Biochemist: A phenylalanine on a target helix lies against both helices of this binder. The target is a bacterial replication initiation protein: MKKQTYIVQSNQVVLSKICLSNIYQQRLLNAFIDSISPFLKGKIAQVKDLNDGIHFKEEVEFASTINQAVLFTYRLADIEPNHQNYKRLMAAADKLLTTVISVTSTEGGVFKSPLLQSCHLDPGGSTFQVKISTEAFQFLSDLSKGYSMKSFKTSLHLKTIYSACIYELLCKWRNKNQFQIDVDEIMFISNAPNSYSTNDFKKRVLDAAKKELDASEFADLSFTYEDIKVGRSIKSFKIFIKRTNKDTLETNKLIKQASPRHDFDKEIIDFLNRNDINFNGANRELFKEFFKLNGTNNGLDELEKMKDSAMRNSRNSPQAYMIGAVKKNIIDTLEKREQKAQDELNKKRNSGTKNVQTDILTQLAQQKSGNY

The starting design is a 65-residue minibinder: MEELIKRFKEKSKPLMEEIKEVNRREGIETPDDNTIVFNKKNEDLYAEYFEIRSEFAKEIRELRR

Predicted structure:
């Protein structure tokens, strides 16, 4: 089975009622969440800052003062895989333009903002650009109430808003395996019609969501439930979370290992900072491969030699010189490994045979030395 | 506040230039340095950018002390 892509979502989004009325609105929101998920993974890896450095008011004030705007660009096919429902997706965007989020501070103040400021469909009809407010961005990225991990493919392919709402709850409680929730609370969170009886809710929401999740090609979670009665009345449900054979979260639980902060030992980070080497996405991947091939101690020794050479020989940018030298070292190291493997193959041809393939080296060199 | 913004812009400038280059290669316009244009190729770069911004946003508290 193909691995699931897991995205991080702020629990502010899970716990807030944003008044979504259909699955197309949820798909748009999930696209926004998917776009900011790597940023949230980075924040989570900063254990020091998670609870101590969250400054929603100051973040919003700073962004507003510099007139910061946030734009997302999507292909419509990535949001609506069926291609037949672009009109419904655009109608959902229209509805989100009137959707309000509310942020309550710990000091009791309330801030309100529209979720979506504008959207633009390119003249060709295939690319969709969305602008959200700074306040909406801070709301979507606020980790003060914790976070949840959810399967992007599961979220994208759920067909009903009720299944999506129930799936969000399952993701929030995933680590506890079960939870109990009052009927009124789960009806509120799922945005169930006020006219539903408890039995209507069970049939139309819970049983339908279970059926959809059980039948889903992608769903990593499903559930069972028990009624909890007081007298003859159902007052709450006990929800038992089931992990399916499509759940790859434990094998993909690498948030701390995949974060920029945890890619490297402290010694490596200290070296890069001392030498003003930008610790960005493309450079980060380059140095990750470099230390994977060379090891920490040998890699640091090689970097010192490269620094000394860069200080003597670069005209304008010691950093650019070092980046080039690191790329060359990766290529040379892989070529030496290929040559060594070829020599071992030649020895085995005198006593037996095994092939060594070089296409991986070419692919890695293109990925590591190319544009990122 | 003006000095804070100036220091932020100076510290974030190399990263913003890298983000603009990634966007340019993807055929995406970056209207100005204050417009955040997320896509699949620049997510990690923006994560670093927002870490820097958060450091400077924390200093607002000291200005208002």
């Amino acid at each position: 089975m193909k691995k699931q892509t897991y995205i991080v979502q702020s629990n502010q989004v899970v716990l807030s009622k944003i008044c979504l009325s259909n699955i197309y609105q949820q798909r748009l929101l999930n696209a926004f969440i998917d776009s900011i998920s790597p940023f949230l993974k980075g924040k989570i890896a900063q254990v020091k800052d998670l609870n101590d450095g969250i400054h929603f008011k100051e973040e919003v004030e700073f962004a507003s003062t510099i007139n910061q705007a946030v734009l997302f660009t999507y292909r419509l096919a990535d949001i609506e895989p069926n291609h037949q429902n672009y009109k419904r997706l655009m109608a959902a965007a229209d509805k989100l333009l009137t959707t309000v989020i509310s942020v309550t501070s710990t000091e009791g103040g309330v801030f309100k903002s529209p979720l979506l400021q504008s959207c633009h469909l390119d003249p060709g009809g295939s690319t969709f650009q969305v602008k959200i407010s700074t306040e909406a961005f801070q709301f979507l990225s606020d980790l003060s109430k914790g976070y949840s991990m959810k399967s992007f493919k599961t979220s994208l392919h759920l067909k009903t808003i009720y299944s999506a709402c129930i799936y969000e709850l399952l993701c929030k409680w995933r680590n506890k395996n079960q939870f109990q929730i009052d009927v009124d609370e789960i009806m509120f969170i799922s945005n169930a019609p006020n006219s539903y009886s408890t039995n209507d809710f069970k049939k139309r929401v819970l049983d339908a969501a279970k059926k959809e999740l059980d039948a889903s090609e992608f769903a990593d979670l499903s559930f069972t439930y028990e009624d909890i009665k007081v007298g003859r009345s159902i007052k709450s449900f006990k929800i038992f979370i089931k992990r399916t054979n499509k759940d790859t979260l434990e094998t993909n639980k690498l948030i701390k290992q995949a974060s920029p902060r945890h890619d490297f030992d402290k010694e490596i980070i200290d070296f890069l900072n001392r030498n003003d080497i930008n610790f960005n996405g493309a450079n980060r991947e380059l140095f990750k491969e470099f230390f994977k091939l060379n090891g920490t101690n040998n890699g640091l020794d090689e970097l010192e030699k490269m620094k000394d050479s860069a200080m003597r020989n670069s005209r304008n940018s010691p950093q650019a010189y070092m980046i080039g030298a690191v790329k060359k070292n990766i290529i040379d190291t892989l070529e030496k490994r290929e040559q060594k493997a070829q020599d071992e193959l030649n020895k085995k041809r005198n006593s037996g045979t095994k092939n060594v393939q070089t296409d991986i080296l070419t692919q890695l060199a293109q990925q590591k030395s190319g544009n990122y | 506040m003006e000095e804070l913004i100036k220091r932020f812009k100076e510290k974030s400038k190399p990263l913003m230039e890298e983000i603009k280059e990634v966007n340019r290669r993807e055929g995406i316009e970056t209207p100005d340095d204050n417009t955040i244009v997320f896509n699949k190729k620049n997510e990690d770069l923006y994560a670093e950018y927002f870490e820097i911004r958060s450091e400077f946003a924390k200093e607002i508290r000291e200005l208002r002390r």

What kind of evidence do we have?

Structural biologist: Structures and outcomes alike come from computational prediction, with no assay behind them. Each round mutates the baseline, the best binder so far, and is compared with it.

Biochemist: What do V22M and R53N do?

Structural biologist: Predicted binding is much weaker, with no reliable placement of the binder. Val22 has no steady target contact, but Arg53, on the binder's second helix, pairs with target Glu59, rests on Phe62 and hydrogen-bonds to Gln68 and Gln138. Short, neutral asparagine is the likelier culprit.

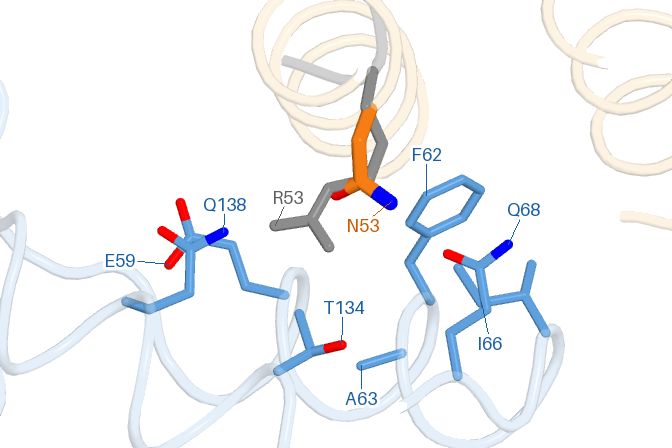
R53N near target Glu59, Phe62, Gln68 and Gln138, with the old side chain gray, the new one orange and target residues blue. These views use one predicted model apiece and draw its polar contacts as dashes; the description keeps to bonds found in a majority of the models.

Biochemist: And R61K, further along that helix?

Structural biologist: It is predicted to be tolerated, and the baseline stays. Arginine hydrogen-bonds to target His55, whereas lysine, still long and positive, leans on target Glu58.

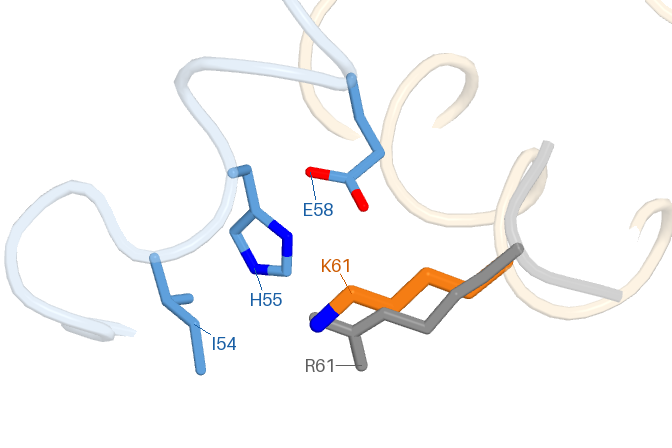
R61K beside target His55 and Glu58.

Biochemist: What about N34T with F38M?

Structural biologist: Predicted binding is essentially unchanged. Binder loop position 34 loses its hydrogen bond to target Ile66. On the binder's strand, methionine keeps target Phe72, trades Val70 and Phe137 for Ser35, and adds backbone hydrogen bonds to Leu71 and Thr73. Gains may offset losses.

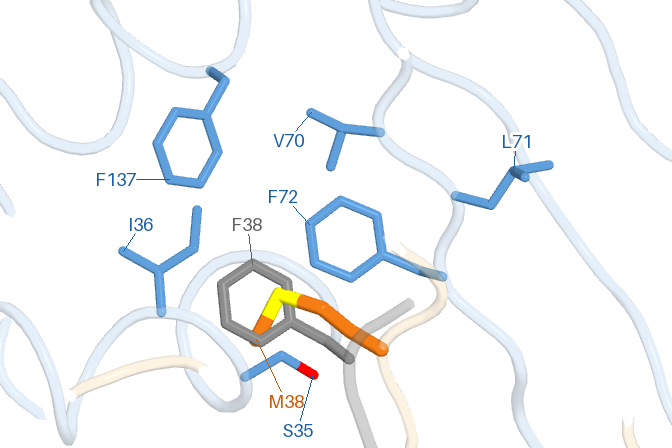
F38M among target Ser35, Val70, Phe72 and Phe137.

Biochemist: Y49F, F56E and R61H together?

Structural biologist: They are predicted to be severely damaging, leaving no dependable bound model. The original residues touch target Gln68, Phe62 and His55, respectively. Removing a hydroxyl, placing charge against a ring or shortening arginine could each contribute.

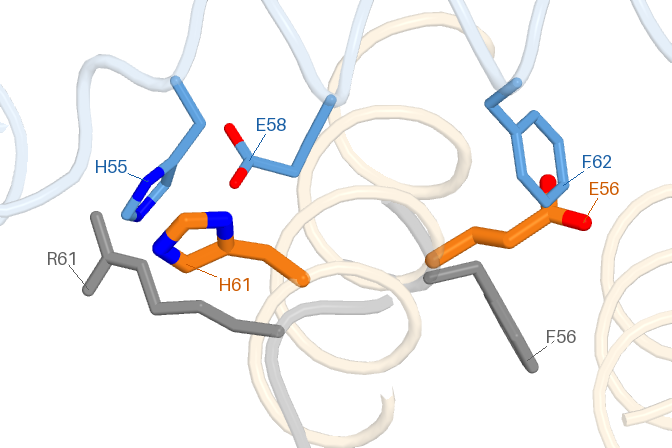
R61H and F56E laid onto the earlier pose, near target His55, Glu58 and Phe62.

Biochemist: How do M1L and F50D fare?

Structural biologist: Predicted binding is weaker, and the placement uncertain. The binder's Met1 only grazes the target, while its second-helix Phe50 sits against target Phe39 and Phe137. Aspartate probably suits that aromatic patch poorly, though its effect isn't isolated.

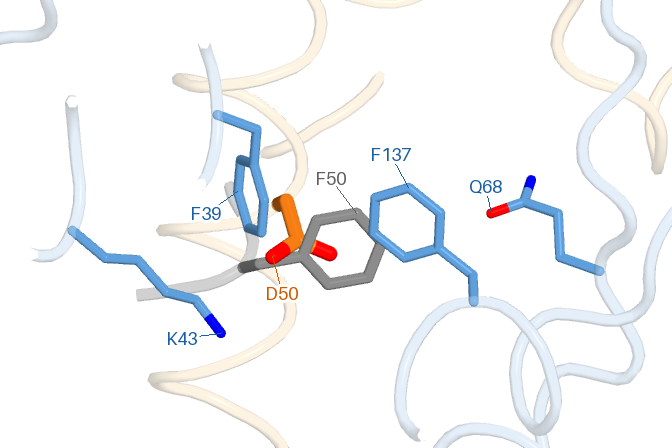
F50D near target Phe39 and Phe137.

Biochemist: V37L and K40R?

Structural biologist: The pair is predicted to be tolerated, without gain. Although the binder shifts, its strand's Leu37 covers target Leu71 as valine does. Neither side chain at loop position 40 makes steady contact.

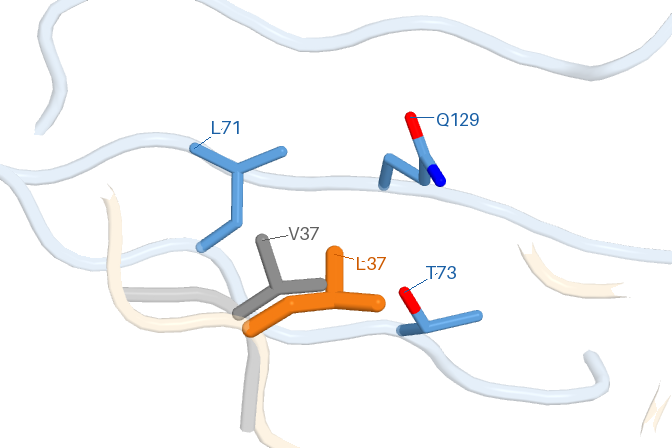
V37L beside target Leu71, Thr73 and Gln129.

Biochemist: What happens with F38Y, E43G and A57K?

Structural biologist: Predicted binding is far weaker, with no trustworthy arrangement. In the baseline, binder Phe38 meets target Val70, Phe72 and Phe137, binder Glu43 meets target Pro38, and binder Ala57 meets target Glu59 and Phe62. Glycine might loosen the second helix, but the mutations cannot be separated here.

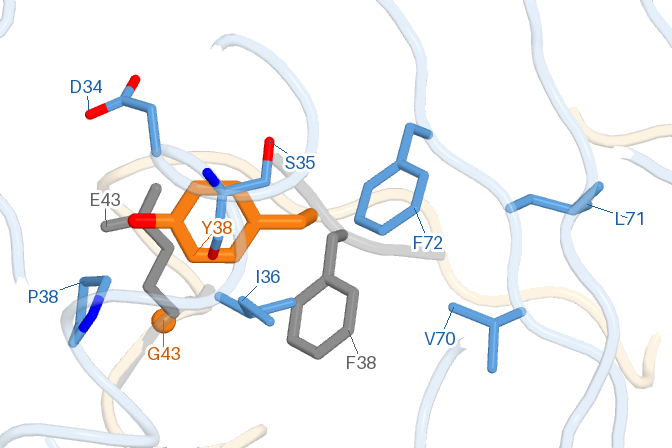
F38Y and E43G laid onto the earlier pose, near target Ser35, Pro38 and Phe72.

Biochemist: And K20R, in the first helix?

Structural biologist: Predicted binding stays about level. Neither side chain steadily touches the target, and the starting design remains the baseline.

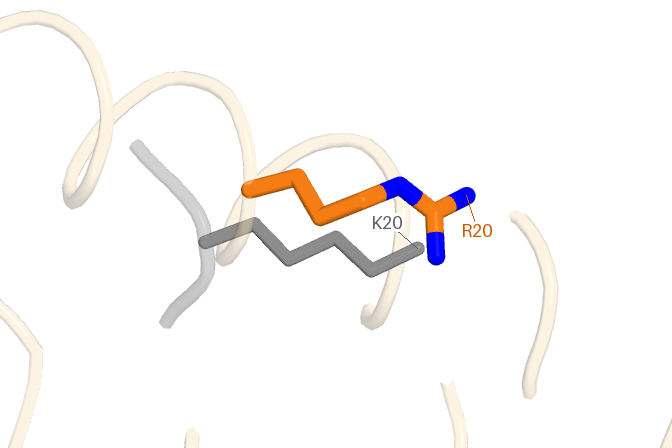
K20R, with no target residue close enough to draw.

Biochemist: What does I36E do?

Structural biologist: It is predicted to be highly damaging, and no clear binding mode remains. Binder Ile36 nestles against target Gln68, Ala69 and Val70, while its backbone pairs with Ala69 and Leu71. Burying a charge there plausibly disrupts the strand pairing.

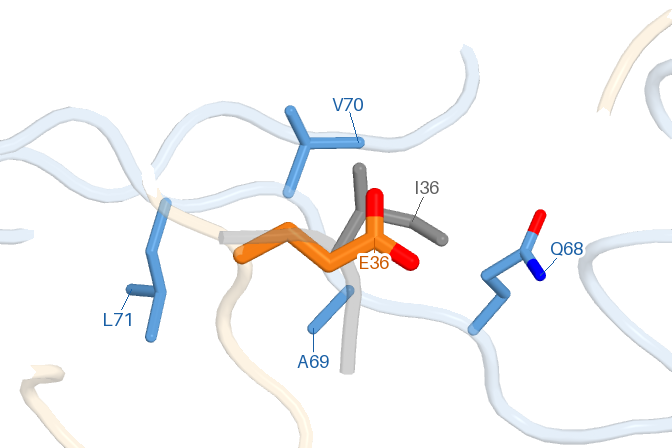
I36E laid onto the earlier pose, beside target Gln68, Ala69, Val70 and Leu71.

Biochemist: Y49Q alone?

Structural biologist: Predicted binding is weaker, with the binder's position in doubt. Its Tyr49 hydrogen-bonds to target Gln68. Glutamine can make such bonds too, but may lack the necessary reach and rigidity.

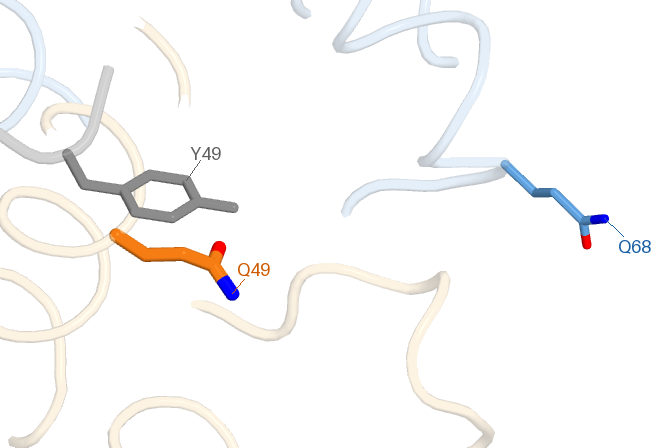
Y49Q beside target Gln68.

Biochemist: How about F50L?

Structural biologist: This mutation is predicted to be damaging. Leucine still touches target Phe39 and Phe137, but the binder shifts and its strand loses contact with target Val70. Hydrophobicity alone seems insufficient to replace the broad ring.

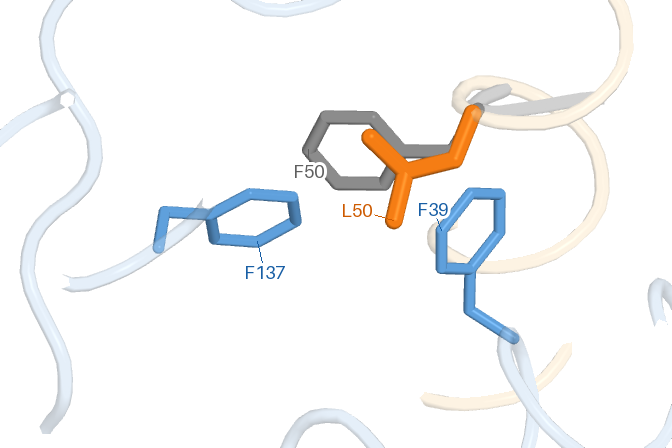
F50L near target Phe39 and Phe137, with the old binder laid onto the new pose.

Biochemist: And F38Y by itself?

Structural biologist: It is predicted to be advantageous and becomes the baseline. Tyrosine keeps target Phe72, exchanges Val70 and Phe137 for Ser35 and Tyr74, and pairs its backbone with Leu71 and Thr73. Methionine makes most of those contacts without benefit, so reaching target Tyr74 may matter. The earlier triple's loss therefore probably involves E43G or A57K.

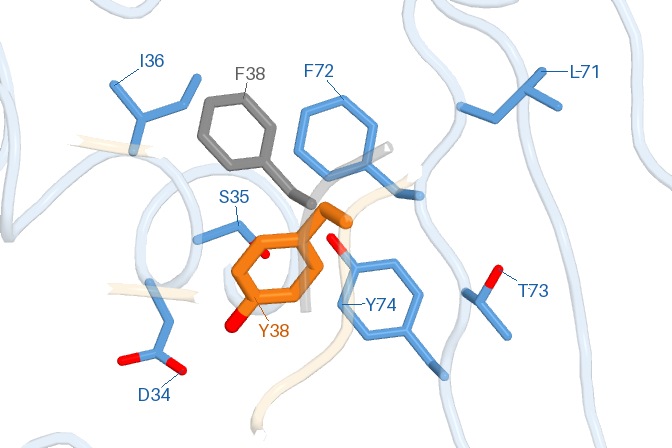
F38Y among target Ser35, Phe72, Thr73 and Tyr74.

Biochemist: What about F56W, on the second helix?

Structural biologist: Predicted binding is much weaker. Tryptophan still meets target Phe62, but binder Leu4, Lys58 and Ile60 lose target Phe62, His55 and Glu58, respectively. The larger ring may wedge the surfaces apart.

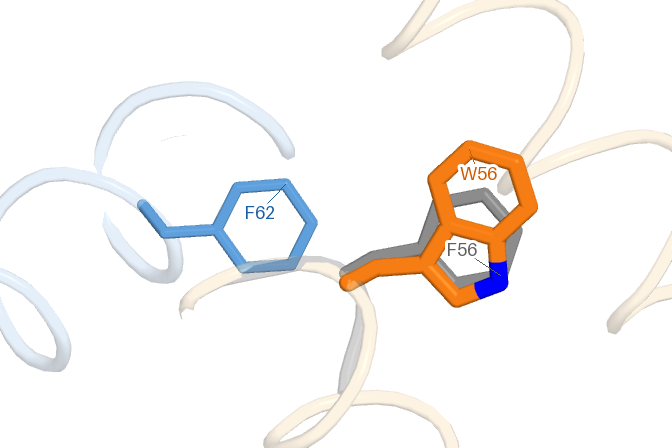
F56W beside target Phe62, with the old binder laid onto the new pose.

Biochemist: M16K with V37I?

Structural biologist: Predicted binding is stronger, and both join the baseline. First-helix position 16 has no steady target contact either way, and isoleucine covers target Leu71 as valine does. Binder Asn34 gains target Asn67, and binder Phe50 gains target Gln68, but the contacts don't clearly explain the improvement.

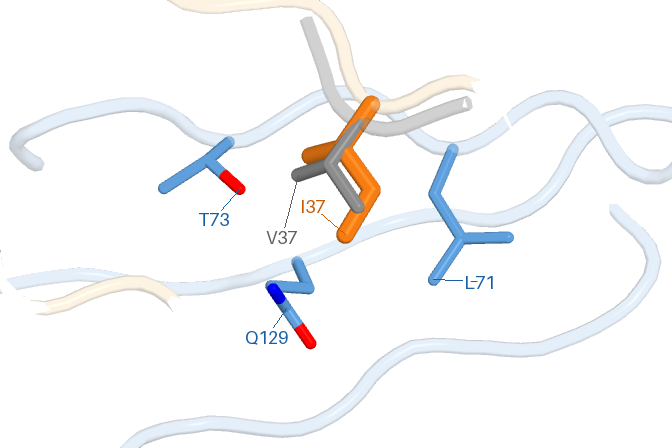
V37I beside target Leu71, Thr73 and Gln129.

Biochemist: Y46F, S54E and A57R, all on the second helix?

Structural biologist: Together they are predicted to be advantageous, and all carry forward. Binder Phe46 keeps target Phe72 and swaps Phe137 for Val70. Binder Glu54 replaces serine's hydrogen bond to target Glu59 with a salt bridge to Lys43. Binder Arg57 forms a salt bridge with target Glu59, which alanine merely touches. Charge matching may help, but the binder also shifts, and no mutation earns sole credit.

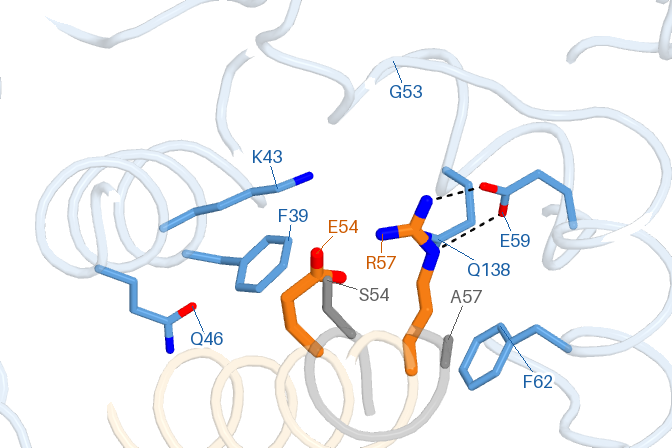
A57R and S54E near target Phe39, Lys43, Glu59 and Phe62.

Biochemist: What of T35I, Y49Q and R53V?

Structural biologist: That combination is predicted to be severely damaging. Binder strand position 35 moves from target Ala69 to Leu71. Binder Gln49 scarcely reaches target Gln68, and binder Val53 keeps target Phe62 but loses arginine's hydrogen bonds to Gln68 and Gln138. Losing that polar network is a plausible cause, consistent with earlier rounds.

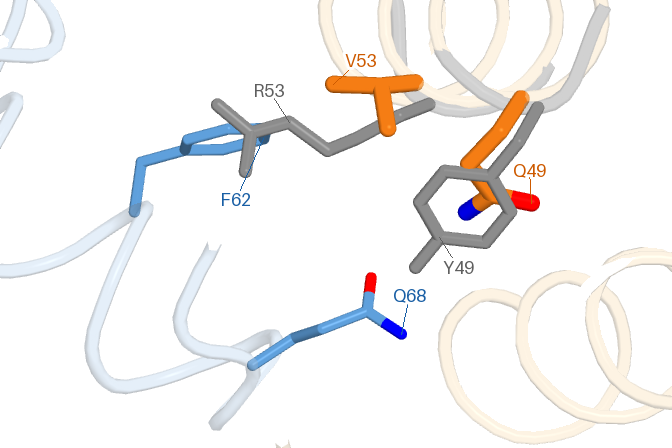
R53V and Y49Q near target Phe62 and Gln68, with the old binder laid onto the new pose.

Biochemist: And E48R with E54L?

Structural biologist: They are predicted to be tolerated, but aren't kept. Binder position 48 makes no steady contact either way. Leucine gives up target Phe39 and the Lys43 salt bridge to touch Asp49. As the binder shifts, its Arg53 pairs with target Glu59, perhaps compensating.

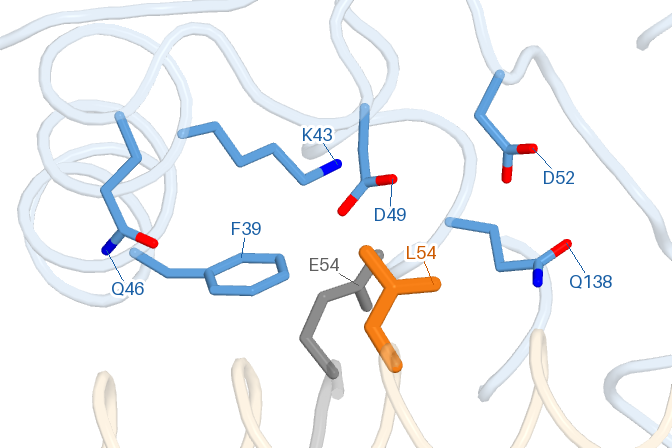
E54L near target Phe39, Lys43 and Asp49.

Biochemist: Which design is best overall?

Structural biologist: The one carrying M16K, V37I, F38Y, Y46F, S54E and A57R, whose predicted binding is far stronger than the starting design's, with a confidently modelled interface: MEELIKRFKEKSKPLKEEIKEVNRREGIETPDDNTIIYNKKNEDLFAEYFEIREEFRKEIRELRR

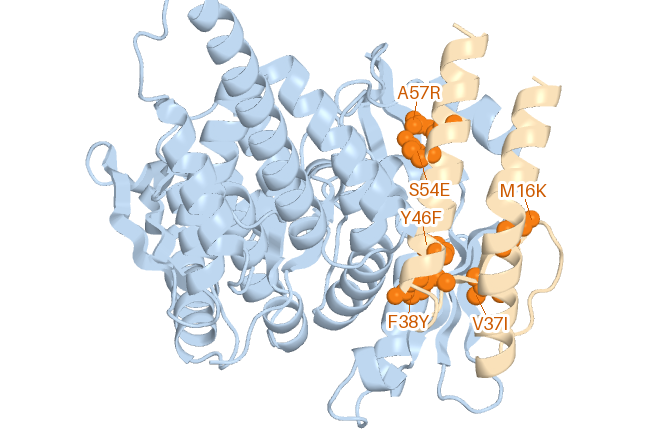
The final complex, with the target pale blue, the binder pale orange and side chains differing from the start as orange spheres.

Biochemist: So what does this target want from a binder?

Structural biologist: The predictions favor a strand that pairs with target Ala69, Leu71 and Thr73, carrying isoleucine at 36, a branched hydrophobic residue at 37 and tyrosine at 38. On the second helix, they favor Phe50 against target Phe39 and Phe137, Phe56 against target Phe62, and Tyr49 and Arg53 hydrogen-bonding to target Gln68. Binder Phe46, Glu54 and Arg57 are favored as a group, though the salt bridge from 54 appears dispensable.

They disfavor acidic residues at hydrophobic contacts, most clearly binder position 36, along with leucine at 50, tryptophan at 56, glutamine at 49 and probably short side chains at 53.